Mutating an antibody Fv against a DUF2147 protein

The target was a DUF2147 domain-containing protein from Sphingomonadales.

Target sequence: MRPSLAGAAAALALSAQATAADPSVAGTWITADRSAVVRIAECGASLCGTVVQVLATGSDVPRNDARNPNAALRARPLVGVRVLSGFSARGNQWSGGTAYDPKSGNSYRATLALAPGGRLKVTGCVLIVCRSQCWTRS

Starting Fv, with VH and VL each numbered sequentially: VH: EVQLVESGGGLVQPGGSLRLSCAASGFTFRNYVMNWVRQAPGKGLEWVSWIIQAFDDIYYADSVKGRFTISRDNAKNSLSLQMNSLRDEDTAVYYCARSDAFYEHGGMDVWGQGTTVTVSS VL: DIQMTQSPSSVSASVGDRVTITCRASQGISSYLAWYQQKPGKAPKFLIYAASTLYSGVPSRFSGSGSGTDFTLTISSLQPEDFATYYCLQNHSKPLTFGGGTKVEIK

The predicted pose of the binder on its target:
């Protein structure tokens, strides 16, 4: 037995719920120092963040990943660089991930959480020492 | 092969100074937190200091604060400890040790052989 | 500062014995505890991190347990090469602090 065409279409429309909607931290974000825009989205079973725009201007502003510890990657453009990777939901935050800072070439164990005012709290850690920054939606 | 090799130990009078060095090889030095740990003759281990280049986090045990200065040169794969105003109680074997920067529960997994500092009149 | 109290200060044991060493923190340190072995004239060797995780290459006769304030290192069957001094280290808070050590010596 087949449902009517109208009934089947309505059922499919109702089942296309926003539960496939982005996690609360997904979207585009301006970094705390306002140097870049990062897009956070699903990448397989985790969340990743990729630079989609460099906001800093001037002829002396690097446009490449020049401080990457892997010399083979230093010529690549900053736009497209993955700066957040491997985040999984855990309670009220996204954890287990890595943050990469092209300005220093350093990587950090990291977590992401929503903060008051619709901001994103990005926490990076080395051993037990952690620092946080807040990013703003773009 | 992962190696840490300390140098610069010796005999010094109280109030004097020494500079210790630690040469690192066989690993990506800038990815590690570096520590100094000392052991007085016949005594236990005492953590002295660490340097985390990220966040500018340098910390000293109270027993050496204000007298010792830790520094690192990632281009030369070297760690240093400048020791000023030395006291009898600073007599010890000084070890450098690395901690994995990416594991929060990590300890000091590789140690050098130590260099001996003797502060005596 | 977090004080680490290690006991006993020494133990005499025979090859094949089970040896248990305890370490107590003056405040909660979760599982931020490591164990080290040191032989005379040598640098400490890393044994255990995160209270219970064996470092690579460490024999399975070594085990660690505990969380919070009370921690234990166990050697299930003591071998001749295990006669050494053992230290715990808390890496929960700065400054990092060691226990006073436990010397395991031949009976």
């Amino acid at each position: 037995m087949r449902p009517s065409l109208a009934g089947a279409a309505a059922a499919l429309a109702l089942s296309a719920q926003a539960t496939a909607a982005d996690p609360s931290v997904a979207g585009t974000w301006i970094t705390a120092d306002r140097s870049a825009v990062v897009r956070i989205a699903e990448c397989g079973a985790s969340l990743c963040g990729t630079v989609v725009q460099v906001l800093a201007t001037g002829s002396d502003v690097p446009r490449n990943d020049a401080r990457n510890p892997n010399a083979a990657l230093r010529a690549r453009p900053l736009v497209g660089v993955r700066v957040l990777s491997g985040f999984s939901a855990r309670g009220n935050q996204w954890s287990g991930g890595t943050a990469y800072d092209p300005k220093s070439g350093n990587s950090y164990r990291a977590t992401l959480a929503l903060a008051p005012g619709g901001r994103l709290k990005v926490t990076g850690c080395v051993l037990i020492v952690c620092r946080s920054q807040c990013w703003t939606r773009s | 092969e992962v190696q840490l090799v300390e140098s610069g130990g010796g005999l010094v009078q109280p109030g004097g100074s020494l500079r210790l060095s630690c040469a690192a090889s066989g690993f990506t030095f800038r990815n590690y937190v570096m520590n100094w740990v000392r052991q007085a003759p016949g005594k236990g281990l005492e953590w002295v200091s660490w340097i985390i280049q990220a966040f500018d986090d340098i910390y000293y045990a109270d027993s050496v604060k204000g007298r010792f200065t830790i520094s690192r040169d990632n281009a030369k794969n070297s760690l240093s400890l400048q020791m000023n105003s030395l006291r009898d109680e600073d007599t010890a074997v000084y070890y450098c040790a690395r901690s994995d920067a990416f594991y929060e529960h990590g300890g000091m997994d590789v140690w050098g052989q130590g260099t001996t500092v003797t502060v005596s009149s | 500062d977090i004080q680490m109290t290690q006991s006993p200060s020494s133990v005499s044991a025979s090859v094949g014995d089970r040896v248990t060493i305890t370490c107590r923190a003056s405040q909660g340190i979760s599982s931020y505890l490591a164990w080290y072995q040191q032989k005379p004239g040598k640098a400490p060797k890393f044994l255990i991190y995160a209270a219970s995780t064996l470092y690579s290459g460490v024999p399975s006769r070594f085990s660690g347990s505990g969380s919070g304030t009370d921690f234990t290192l166990t050697i299930s069957s003591l071998q001749p090469e295990d006669f050494a001094t053992y230290y715990c280290l808390q890496n929960h808070s700065k400054p990092l602090t060691f226990g006073g050590g436990t010397k395991v010596e031949i009976k």

Every structure and outcome described here reflects a computer prediction of the interface rather than a laboratory measurement.

Trial 1. VH F55→L, in CDR-H2, was favored by the calculation. The phenylalanine had lain against target Y108, G124, C125, V126, V129, C130 and R131, and leucine kept Y108, V126, V129 and R131. Meanwhile, VH Q53 gained a hydrogen bond to target N106, and VH A54 gained contact with that residue and a backbone hydrogen bond to target Y108. The smaller hydrophobic side chain may have let the loop settle more closely. This variant became the parent, the design on which further mutations were made.

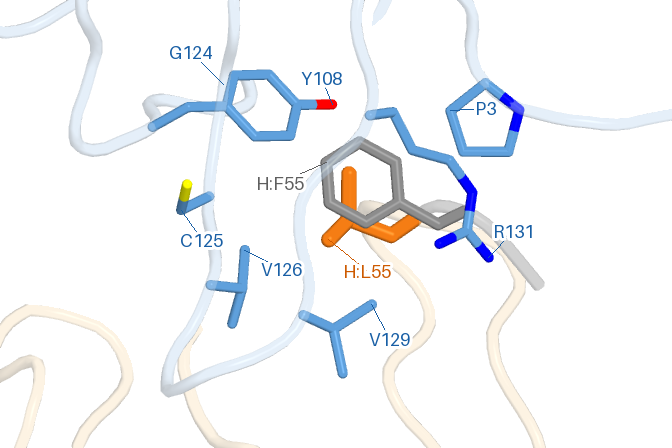
VH F55→L near target Y108, V126, V129 and R131, with the old side chain in gray, the new one in orange and target residues in blue. Throughout, dashed lines are the polar contacts of just the one model drawn; a bond that most other predictions lack is treated as absent in the text.

Trial 2. VH V33→P in CDR-H1 and VH Y103→Q in CDR-H3 were together predicted to be severely damaging. In the parent, the valine rested on target L127, while the tyrosine only grazed target R109 and L127. The variant could not be placed reliably on the target, so its contacts were unknown. Proline restricts the backbone and lacks an amide hydrogen, which could have distorted the site around target L127, but the two mutations were not tested separately.

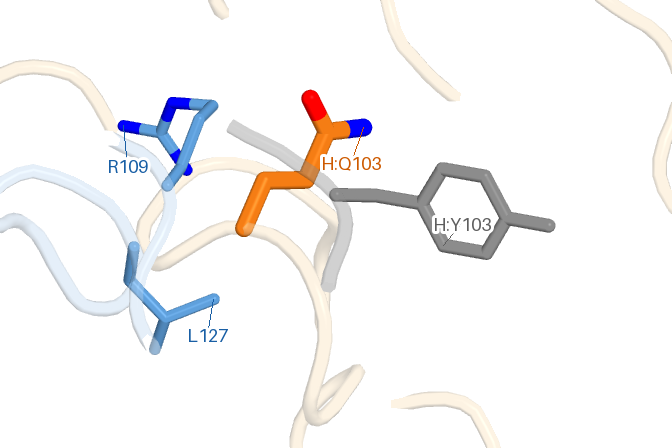
VH Y103→Q, superimposed on the parent's pose, with target R109 and L127.

Trial 3. With VH Q53→Y in CDR-H2 and VH D100→F in CDR-H3, the Fv was expected to be a much weaker binder. The glutamine's hydrogen bond to target N106 gave way to a glancing contact from tyrosine. Phenylalanine, like the aspartate before it, hardly reached target L127. Loss of the hydrogen bond was a plausible cause, although either new ring might also have crowded its own loop.

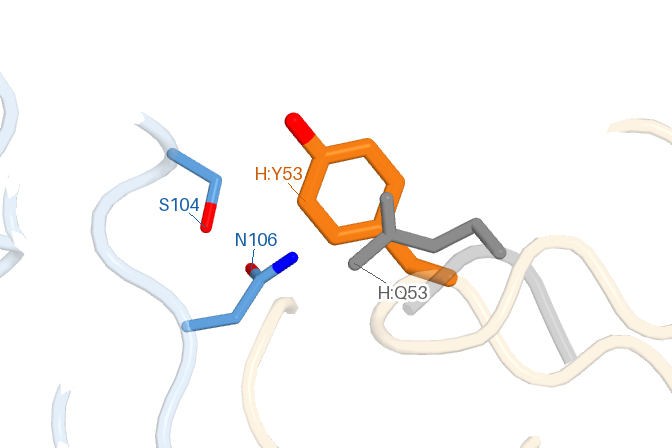
VH Q53→Y beside target S104 and N106.

Trial 4. Pairing VH D57→E in CDR-H2 with VL H92→L in CDR-L3 was predicted to be harmless but brought no gain. Glutamate preserved both the contact with target V129 and the salt bridge to target R131, suggesting that an acid of either length could serve. Histidine and leucine alike only brushed target I128. The parent was retained.

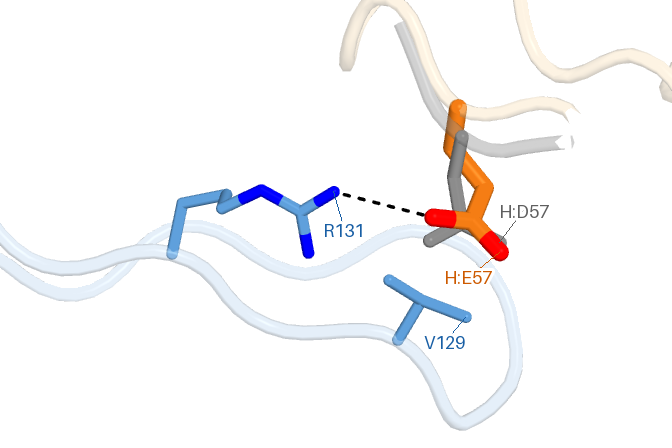
VH D57→E with target V129 and R131.

Trial 5. The calculation strongly disfavored VH S99→D, in CDR-H3. Serine had sat against target L127, and aspartate did too, so the contacts alone did not explain the result. A likely cost was that of drawing a charged group out of water and setting it beside a leucine, whose side chain offers no compensating charge or hydrogen bond.

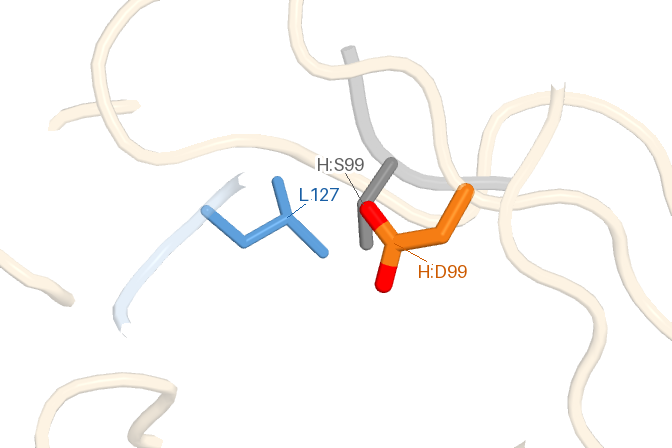
VH S99→D next to target L127.

Trial 6. VL H92→Y, in CDR-L3, was predicted to bind about as well as the parent and was not carried forward. Tyrosine remained at the fringe of target I128, as histidine and leucine had. Such indifference to side-chain chemistry suggested that this position contributed little to the interface.

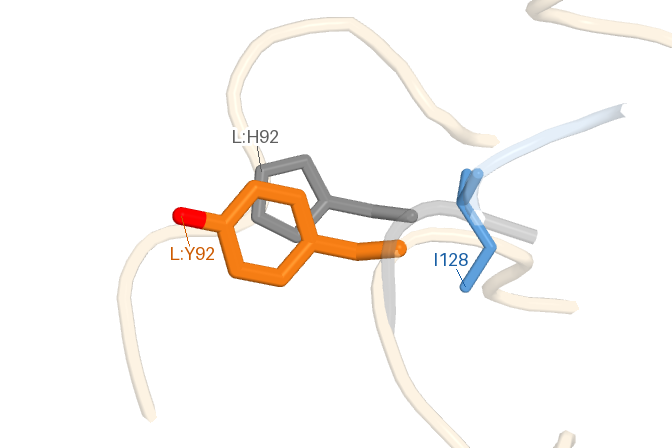
VL H92→Y next to target I128.

Trial 7. VH A54→Q in CDR-H2, combined with VH H105→K in CDR-H3, was predicted to be helpful. Glutamine kept alanine's contacts with target N106 and Y108, including the backbone hydrogen bond to Y108, and also reached target V126. Neither histidine nor lysine at VH 105 touched the target consistently. The longer reach of glutamine was the visible explanation, but a contribution from lysine could not be excluded. Both mutations entered the parent.

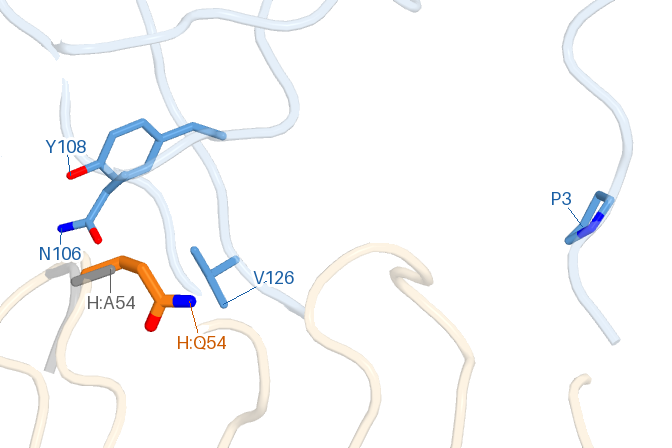
VH A54→Q among target N106, Y108 and V126.

Trial 8. A variant carrying VH Q54→V in CDR-H2 and VH Y103→S in CDR-H3 was predicted to bind worse. Valine still met target N106 but lost the packing against target Y108 and V126, along with the backbone hydrogen bond. The neighboring VH Q53 also lost its hydrogen bond to target N106. Serine, like tyrosine, only skimmed target R109 and L127. The changes thus pointed toward CDR-H2, though this pair alone could not establish the cause.

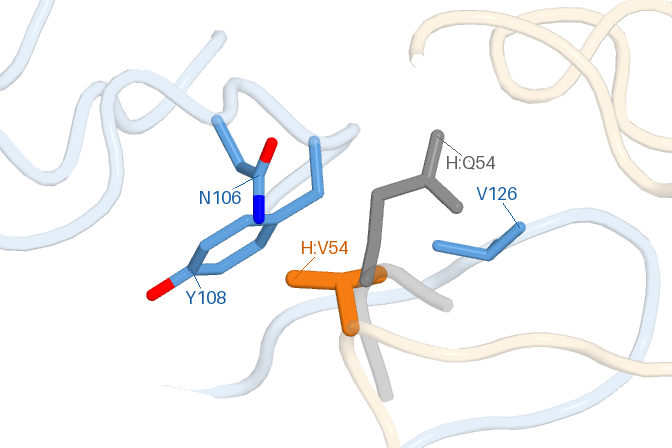
VH Q54→V in the double mutant, with target N106, Y108 and V126.

Trial 9. On its own, VH Q54→V was predicted to be very harmful. Valine touched target N106 and Y108, but the contact with target V126 and the backbone hydrogen bond were gone, and VH Q53 again lost its hydrogen bond. A new backbone hydrogen bond from VH F102 to target R109 did not compensate. Because the smaller alanine had supported the CDR-H2 hydrogen bonds, valine's branching close to the backbone was a likelier problem than its length. The milder loss in trial 8 suggested that VH Y103→S had softened the damage.

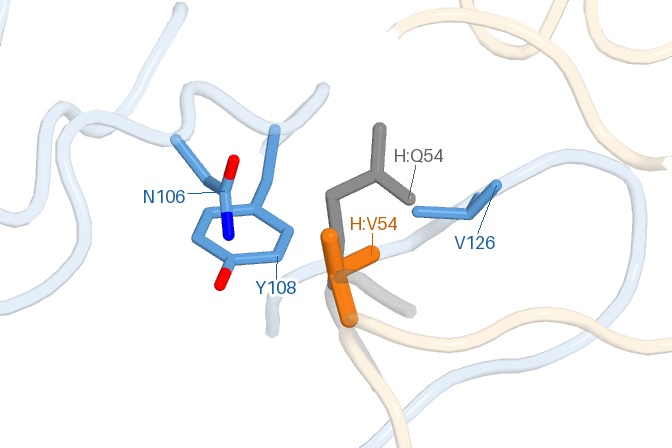
VH Q54→V as a single mutation, with target N106, Y108 and V126.

Trial 10. VH S99→G, in CDR-H3, was expected to give a far weaker binder. Without a side chain, the position no longer held steady contact with target L127. Glycine may also have made the base of the loop more flexible. Taken with the aspartate result, this suggested a need for a small, uncharged side chain that still filled the space.

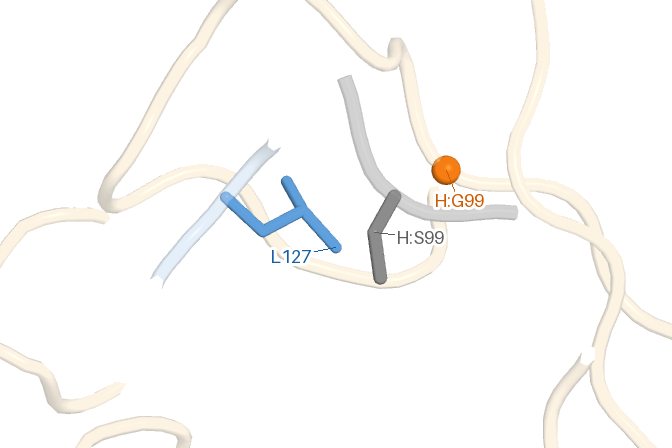
VH S99→G beside target L127.

Trial 11. VH L55→W in CDR-H2 and VH E104→D in CDR-H3 were jointly disfavored by a wide margin in the calculation. Tryptophan kept leucine's partners, added target G124, and formed a hydrogen bond to the backbone of target V129 and a backbone hydrogen bond to target R131. Aspartate retained the packing and salt bridge with target R109 and also met target L127. However, VH D57 lost its salt bridge to target R131. The bulky indole may have disturbed that pairing, or the shorter acid may have strained CDR-H3. In either case, added contacts did not make a better design.

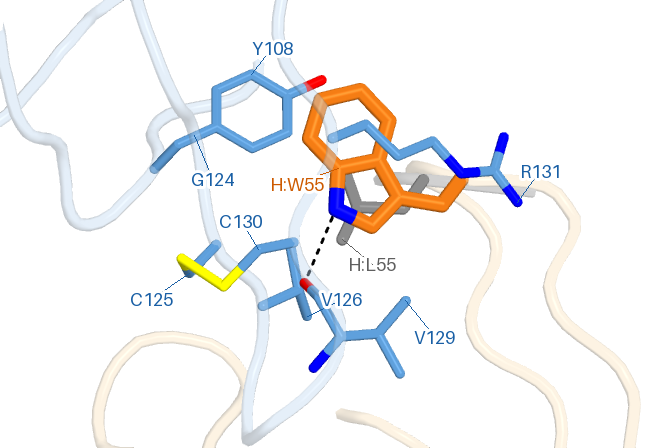
VH L55→W among target Y108, G124, V126, V129 and R131.

Trial 12. The combination of VH I52→K in CDR-H2 and VL Y55→F in CDR-L2 was predicted to bind far worse. Isoleucine had nestled against target V126 and V129, whereas the VL tyrosine had no lasting contact. No dependable arrangement of the complex emerged for the variant. Placing a charged lysine against nonpolar valines was the more probable cause, although it was not isolated.

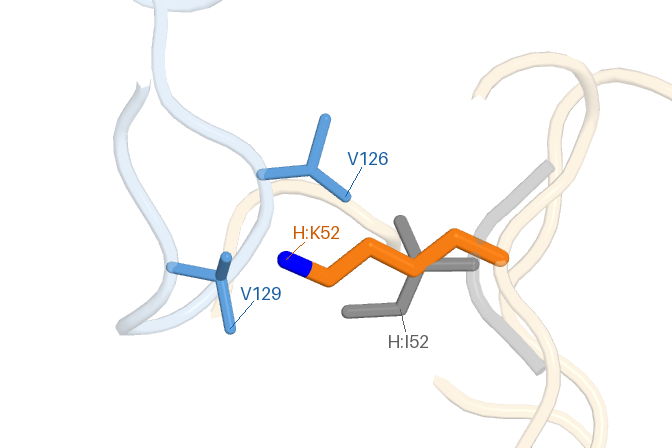
VH I52→K, overlaid on the parent's pose, with target V126 and V129.

Trial 13. VH S99→E and VH G106→V, both in CDR-H3, were predicted to be highly damaging. The serine had adjoined target L127, and the glycine had made no regular contact. The variant's position on the target was too uncertain for contacts to be assigned. Glutamate may have repeated aspartate's problem with added bulk, while valine could have blocked a backbone conformation available to glycine.

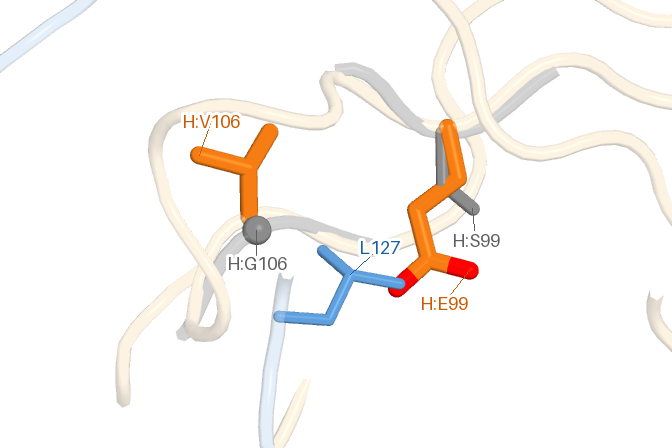
VH S99→E and VH G106→V, superimposed on the parent's pose, with target L127.

Trial 14. VH R30→N, in CDR-H1, was predicted to be harmful. In the parent, arginine formed hydrogen bonds to the backbone of target S104 and to target N106. Asparagine made no persistent contact. Although it can also donate hydrogen bonds, it was probably too short to span the gap.

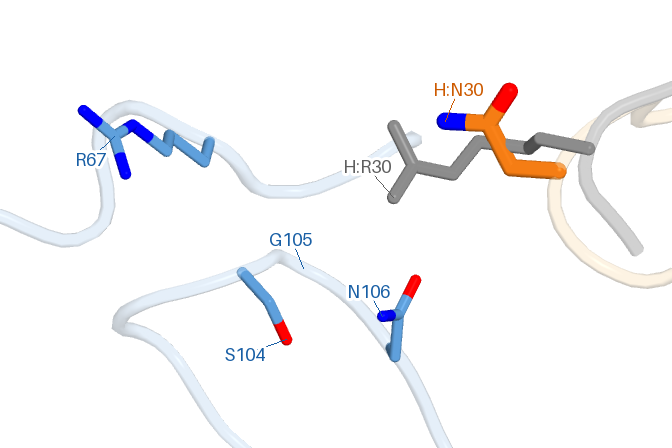
VH R30→N near target R67, S104, G105 and N106.

Trial 15. VH Y103→D in CDR-H3 and VL N91→E in CDR-L3 were predicted to be tolerated, with essentially no net change. Aspartate gave up tyrosine's marginal contact with target R109 and kept the one with target L127. Glutamate grazed target I128, as asparagine had. These peripheral positions may have stayed exposed enough to water to accept charge. The parent was unchanged.

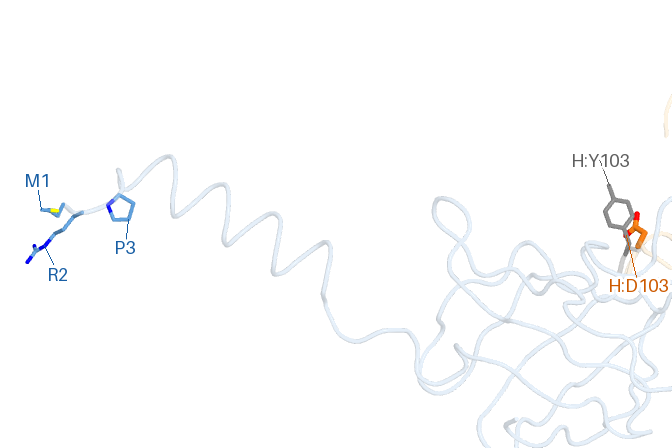
VH Y103→D, shown with target M1, R2 and P3.

Trial 16. At the same positions, VH Y103→K and VL N91→S were predicted to be advantageous. Lysine only brushed target L127 and lost tyrosine's faint contact with target R109, while serine, like asparagine, scarcely met target I128. The contacts did not explain the gain, and neither mutation could be credited alone. Both were kept.

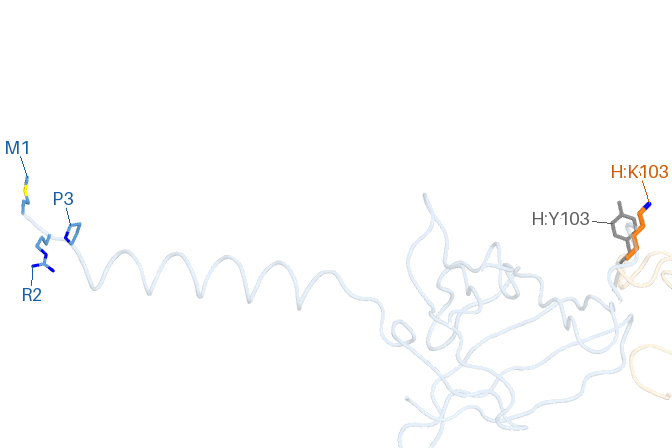
VH Y103→K, shown with target M1, R2 and P3.

The variant from trial 16 was the best overall and was predicted to bind far better than the starting Fv, with a confidently modelled interface. It carried VH A54→Q, F55→L, Y103→K and H105→K, together with VL N91→S.

Final sequence: VH: EVQLVESGGGLVQPGGSLRLSCAASGFTFRNYVMNWVRQAPGKGLEWVSWIIQQLDDIYYADSVKGRFTISRDNAKNSLSLQMNSLRDEDTAVYYCARSDAFKEKGGMDVWGQGTTVTVSS VL: DIQMTQSPSSVSASVGDRVTITCRASQGISSYLAWYQQKPGKAPKFLIYAASTLYSGVPSRFSGSGSGTDFTLTISSLQPEDFATYYCLQSHSKPLTFGGGTKVEIK

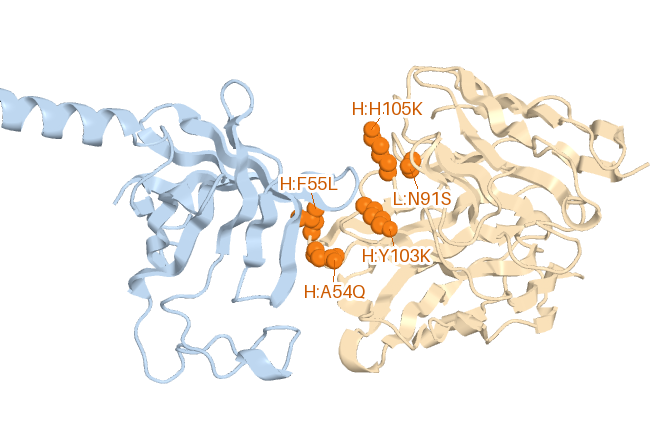
The whole final complex, with the target in pale blue, the binder in pale orange and side chains that differ from the start as orange spheres.

Overall, the predictions favored a binder that covered the hydrophobic target stretch from V126 to V129 with nonpolar side chains. VH V33, W50, I52 and L55 and VL Y32 provided this cover, although VH W50 and VL Y32 were never varied. At VH 55, leucine was preferred to phenylalanine. At VH 99, serine was much preferred to aspartate or glycine, even though it was not among the final design's main contacts.

Around this center, the calculation favored polar side chains with enough reach: VH R30 for target S104 and N106, VH Q53 for target N106, and VH Q54 across target N106, Y108 and V126. Acids at VH 57 and VH 104 paired with target R131 and R109, respectively. VH 103, VL 91 and VL 92 lay at the margin and accepted varied chemistry.

The predictions argued most directly against valine at VH 54, an acid or glycine at VH 99, and shortening VH R30 to asparagine. Less certainly, because the evidence came from paired mutations, they also argued against proline at VH 33, lysine at VH 52, and large aromatic rings at VH 53, 55 and 100.